The target was the HLGFF motif protein from Kingella, or possibly one domain of it.

Target sequence: MHYFSIADADGRHLGFLVMDAGENESGGQFALSIAEDAQEFPAALLKLAQNQDALFWQATPRGVNLNDGDGRLIGSIFEETLTLAGQRYLLQDLTGSL

Starting minibinder sequence: MSKKAQIEIYIKILIKILEEFGILDEELYEELVNSSGNYEEAEKVVERIIEKIKHLPPEKQKFLKEFLKNYLKLVEELQ

Folding the sequences together gives this model.
Amino acid sequence: MHYFSIADADGRHLGFLVMDAGENESGGQFALSIAEDAQEFPAALLKLAQNQDALFWQATPRGVNLNDGDGRLIGSIFEETLTLAGQRYLLQDLTGSL
Amino acid sequence: MSKKAQIEIYIKILIKILEEFGILDEELYEELVNSSGNYEEAEKVVERIIEKIKHLPPEKQKFLKEFLKNYLKLVEELQ
């Protein structure tokens, strides 16, 4: 499993991201948590976490694609940057530290 | 996709987190899997997990508490 913290541009903690590697390890499901005090959380992240459709990730040569249960691209991860609905967030890889 | 299917994915990921953190046993596994249909049962199992993690480093506790709170919100919305 891969564990990440999500922060805004100022380094303020917004939540966590967990990516579960399925049998093929190049894709799988993911889950989000939202920090209780993240009141300035962008609407796209709040909607994603609160609606909680089946959420999938897929590794590609250019990073990680994030898709909803209908296969629509909803975001991406590239070089420790999470992009959702045109907004960019900082990811910190916690997999070795947790 | 249904909210129930979504909760089942969230539980699957929670189970793997608990296993990697070394606090999963068969009783806890069954309690967590069976808790999604009842907020009161979900609240009880979450409280048990929070007690079981008190010996873990603070960063692991913060991580799990945040995910468990989000799990409770999902179960509550299913009601």

Every structure and binding outcome reported here came from computation, not from experiment.

Upon substitution of glutamate for Ile17 and tyrosine for Phe63 in the binder, the complex was predicted to form far less readily. Both original residues had touched target Tyr3 and Val18, and Phe63 also reached Phe16 and Leu98. The mutant could not be placed reliably, possibly because this hydrophobic surface poorly accommodated polar groups.

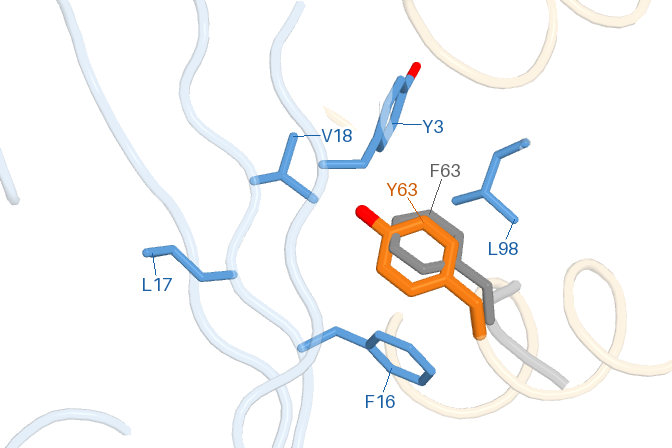
Tyrosine in place of Phe63, overlaid on the earlier pose near target Tyr3, Phe16 and Val18, with the old side chain gray, the new orange and target residues blue. The close-ups each come from a single predicted structure, whose polar contacts are dashed; the text goes by what most predictions agree on, which may be fewer bonds.

Isoleucine in place of Glu66, with serine in place of Leu74, signalled a large loss of predicted affinity. Glu66 had hydrogen-bonded to target His13 and Ser33, which an isoleucine side chain cannot do, and Leu74 had rested against target Gln52. No dependable pose emerged to show which change mattered.

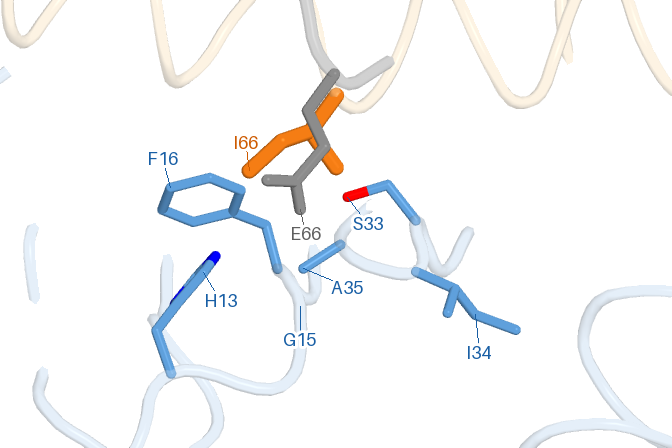
Isoleucine in place of Glu66, overlaid on the earlier pose near target His13, Phe16 and Ser33.

Adding leucine in place of Ile13 and phenylalanine in place of Glu59 was expected to make binding much weaker. Ile13 had lain across target Val18, Asp20 and Gln29 to Ala31, while Glu59 met target Leu98. The binding mode became uncertain, leaving the cause unresolved.

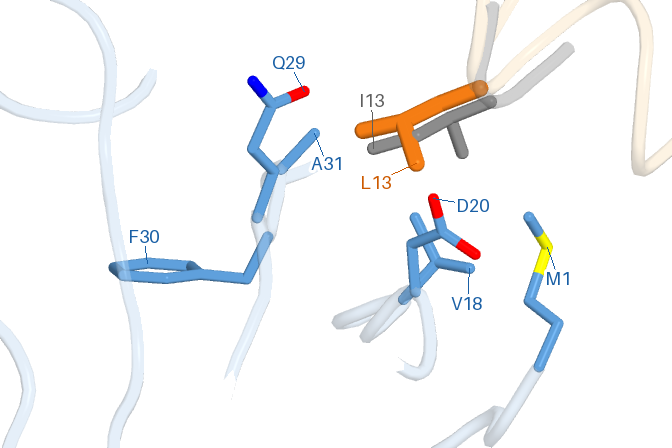
Leucine in place of Ile13, with target Val18, Asp20 and Ala31.

With arginine in place of Ala5 and lysine in place of Glu77, the binder was predicted to bind more readily. Ala5 had lacked a stable contact, whereas Arg5 grazed target Asp53. Glu77 had only brushed target Gln50, whereas Lys77 hydrogen-bonded to Asn51. The new bond and added positive charge may both have helped on this acidic target. This mutant became the running best.

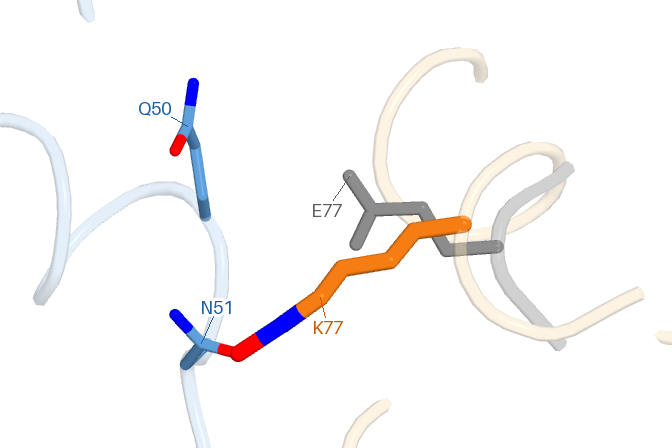
Lysine in place of Glu77, with target Gln50 and Asn51.

Upon introduction of methionine in place of both Ile9 and Ile13, and lysine in place of Glu20, the modelled complex formed less readily. Met13 touched more of the target than Ile13, but Lys20 lacked the glutamate's hydrogen bond to target Tyr3, and binder Tyr10 lost its hold on target Ala31 and Leu32. Those losses may have outweighed the wider contact.

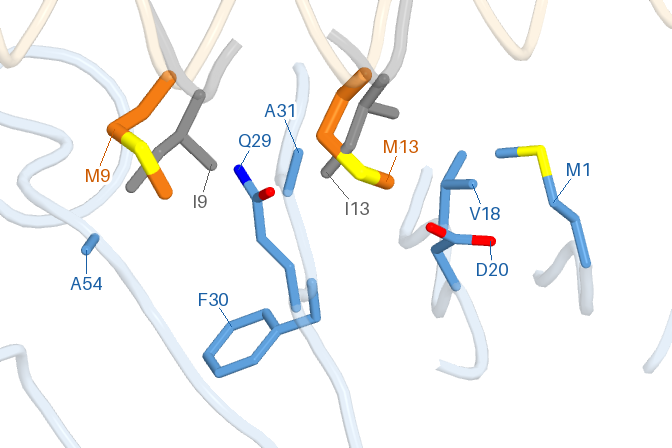
Methionines in place of Ile9 and Ile13, with target Val18, Gln29 and Ala54.

Leucine in place of both Phe21 and Glu66, with asparagine in place of Lys62, was flagged for a steep drop in computed affinity. Phe21 had been peripheral, Lys62 had leaned on target Phe16, and Glu66 had hydrogen-bonded to target His13. As with isoleucine at position 66, no reliable pose was found, consistent with a need for the polar contact.

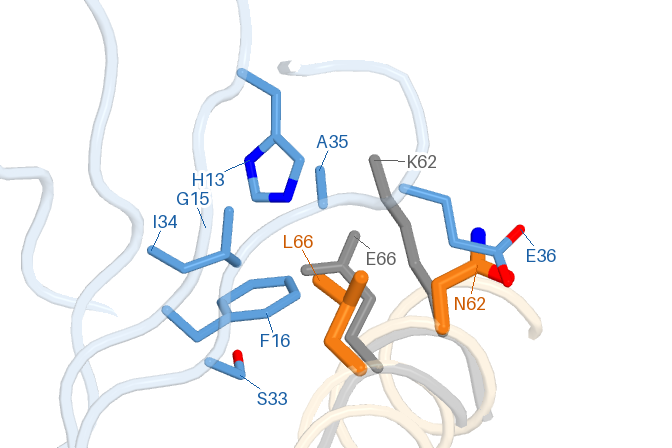
Leucine in place of Glu66 and asparagine in place of Lys62, overlaid on the earlier pose near target His13 and Phe16.

Tryptophan in place of Ile17 and glutamine in place of Phe67 were expected to weaken binding sharply, and left the complex poorly defined. Phe67 had covered target Phe16, Val18 and Ala31 to Ser33, a largely nonpolar strand surface that an amide would probably suit less well. Tryptophan may also have been too bulky beside target Met1.

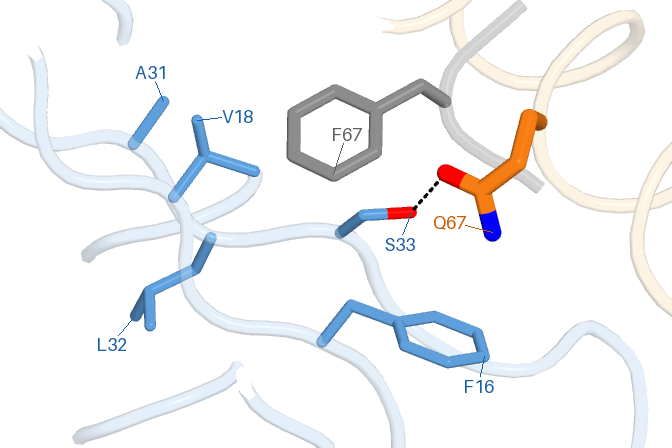
Glutamine in place of Phe67, with target Phe16, Val18 and Ala31.

Carrying isoleucine in place of Phe21, methionine in place of Phe67 and arginine in place of Asn70, the binder was predicted to bind far less readily and had no settled pose. Methionine kept position 67 hydrophobic but lacked the flat ring. Asn70, which had hydrogen-bonded to the backbone of target Ile34, was removed too, so the ring's contribution was not isolated.

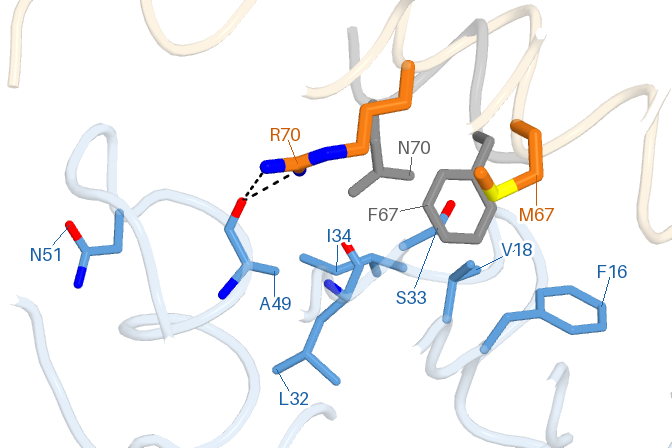
Methionine in place of Phe67 and arginine in place of Asn70, with target Phe16, Ser33 and Ile34.

Upon substitution of threonine for Gln6, glutamine for Lys69 and isoleucine for Leu74, the complex was predicted to form about as readily. Thr6 retained target Gln52 but not Asp53, and Gln69 touched target Glu36 without the former salt bridge. Binder Asn70 traded its backbone partner, target Ile34, for Leu32 and Ala49, perhaps compensating. The running best was unchanged.

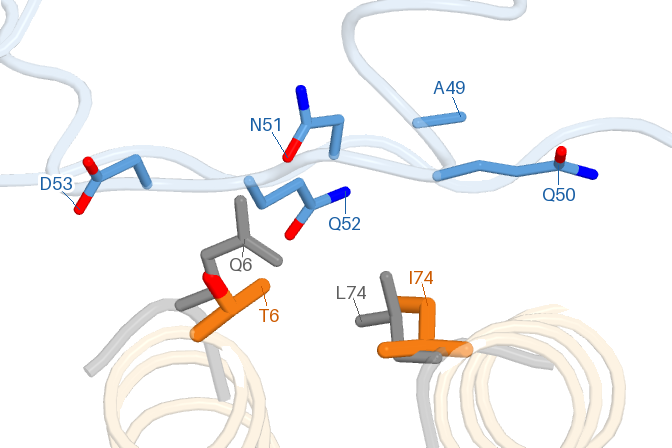
Threonine in place of Gln6 and isoleucine in place of Leu74, with target Gln50, Gln52 and Asp53.

Threonine in place of Tyr10, with glycine in place of Glu66, pointed to a large fall in predicted affinity. Tyr10 had contacted target Ala31 and Gln52 and hydrogen-bonded to the Leu32 backbone, while the shorter threonine made no lasting contact. Gly66 gave up target His13 and Phe16, and may also have destabilized its helix.

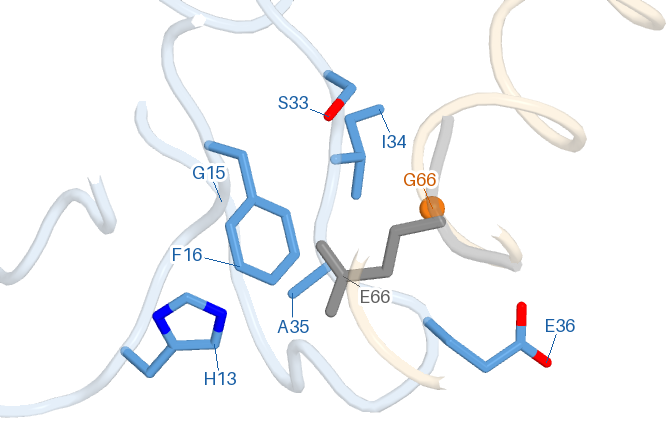
Glycine in place of Glu66, with target His13, Phe16 and Ser33.

Adding serine in place of the binder's Met1 and arginine in place of Lys69 was expected to make binding tighter. Ser1 made no persistent contact, and Arg69 only skimmed target Glu36, where lysine had formed a salt bridge. Binder Ile13 and Glu20 gained packing against target Met1 and Tyr3, respectively, but the contacts offered no clear explanation. This mutant became the running best.

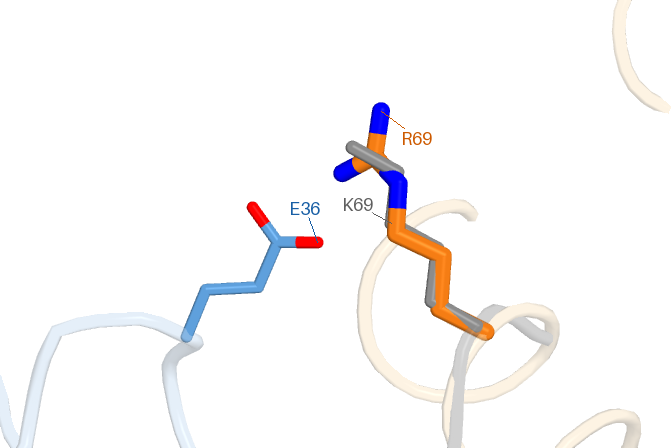
Arginine in place of Lys69, with target Glu36.

With glutamate in place of Gln6, glycine in place of Ile17 and glutamine in place of Glu20, the binder was modelled as binding much less readily. Gln20 preserved the hydrogen bond to target Tyr3, and Glu6 gained one to the target's Gln52 backbone. However, Gly17 lost most of the packing against target Met1 and Tyr3, and Glu6 put a negative charge beside target Asp53. Either could have been costly.

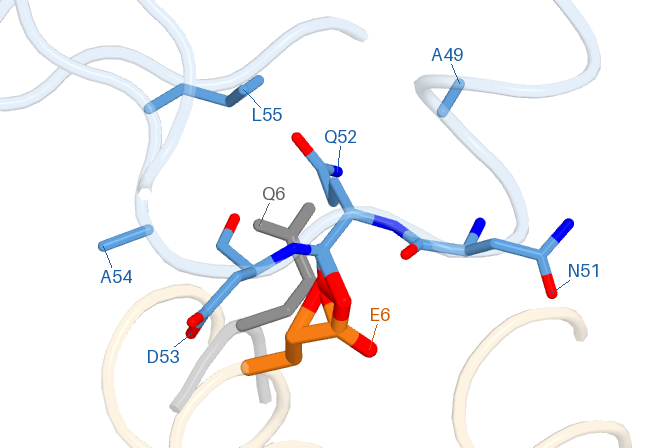
Glutamate in place of Gln6, with target Gln52 and Asp53.

Upon substitution of leucine for Lys62 and glutamate for Phe67, the complex was predicted to form far less readily, with no trustworthy pose. Lys62 had made only marginal contact, so the likelier cause was the exchange of a ring for a charge over target Phe16 and Val18.

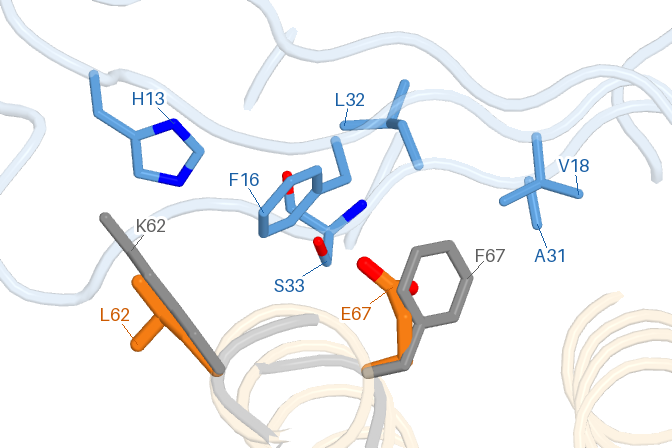
Glutamate in place of Phe67 and leucine in place of Lys62, overlaid on the earlier pose near target His13, Phe16 and Val18.

Valine in place of Ile13 and tyrosine in place of Phe21 were flagged for a loss of computed affinity. The smaller Val13 retained target Met1 and Val18 but no longer reached Asp20, Phe30 or Ala31, suggesting an underfilled site. Tyr21 drew away from target Leu98, and binder Lys16 lost its salt bridge to target Asp20.

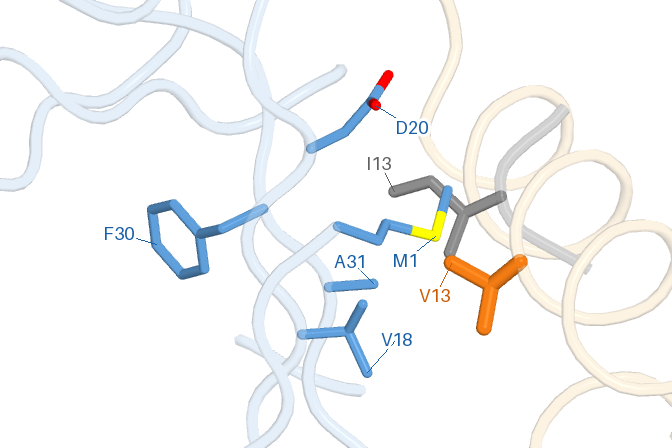
Valine in place of Ile13, with target Met1, Val18 and Ala31.

Leucine in place of Lys3, with phenylalanine in place of both Ile13 and Lys62, was expected to tighten binding. Phe13 kept the isoleucine's contacts and added target Gln29, while Phe62 settled against target His13 and Phe16, which lysine had scarcely reached. Position 3 stayed off the interface. The rings plausibly covered the strand surface better, although neither was tested alone. This mutant became the running best.

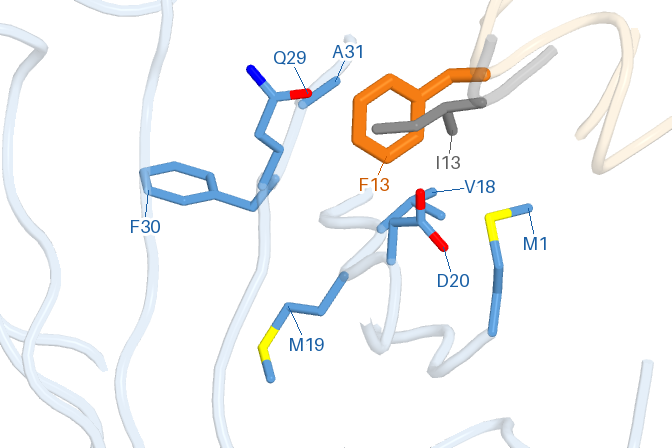
Phenylalanine in place of Ile13, with target Val18, Gln29 and Ala31.

Bearing glutamate in place of Gln6 and tyrosine in place of Phe63, the binder was predicted to bind far less readily and could not be positioned with certainty. Gln6 had hydrogen-bonded to target Asn51 and Gln52 beside Asp53, and Phe63 had nestled among target Tyr3, Phe16, Val18 and Leu98. Both substitutions had accompanied large losses earlier, but neither was ever isolated.

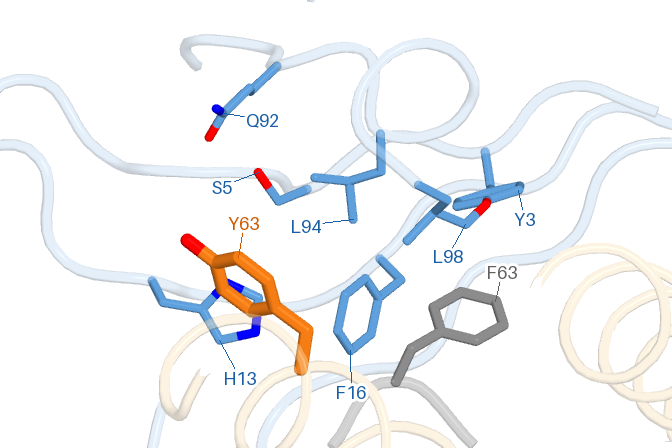
Tyrosine in place of Phe63, with target Tyr3, Phe16 and Leu98.

The best design overall combined Ser1, Leu3, Arg5, Phe13, Phe62, Arg69 and Lys77. Its predicted binding was far better than that of the starting design, and its interface was modelled with confidence.

Final sequence: SSLKRQIEIYIKFLIKILEEFGILDEELYEELVNSSGNYEEAEKVVERIIEKIKHLPPEKQFFLKEFLRNYLKLVEKLQ

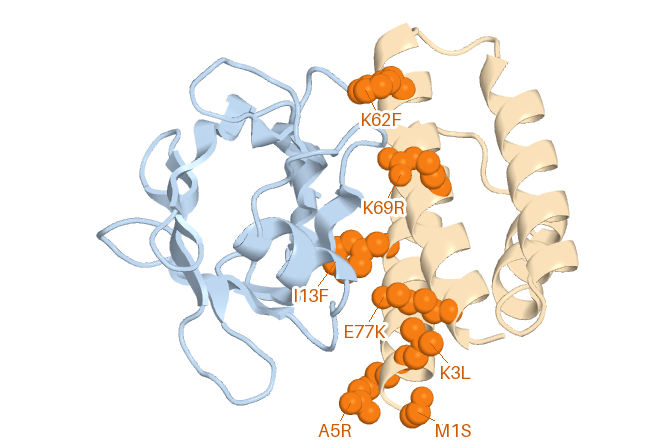
The final complex, with the target pale blue, the binder pale orange and side chains differing from the start as orange spheres.

The predictions favored a hydrophobic core laid across the target's strands, with phenylalanine at binder positions 13, 62, 63 and 67 and isoleucine at 17. Polar binder residues surrounded it: Gln6 hydrogen-bonded to target Asn51 and Gln52, Tyr10 and Asn70 to the target backbone, Glu20 to target Tyr3, and Glu66 to target His13 and Ser33. Basic side chains suited the rim, where binder Arg5, Lys16 and Arg69 ultimately paired with target Asp53, Asp20 and Glu36, and Lys77 reached the target's Gln50 backbone. Although substitutions were always tested in combination, the predictions argued against adding polarity at 17, 63 or 67, shrinking 10, 13 or 17, enlarging 17 to tryptophan, removing the carboxylate at 66, or placing an acid at 6.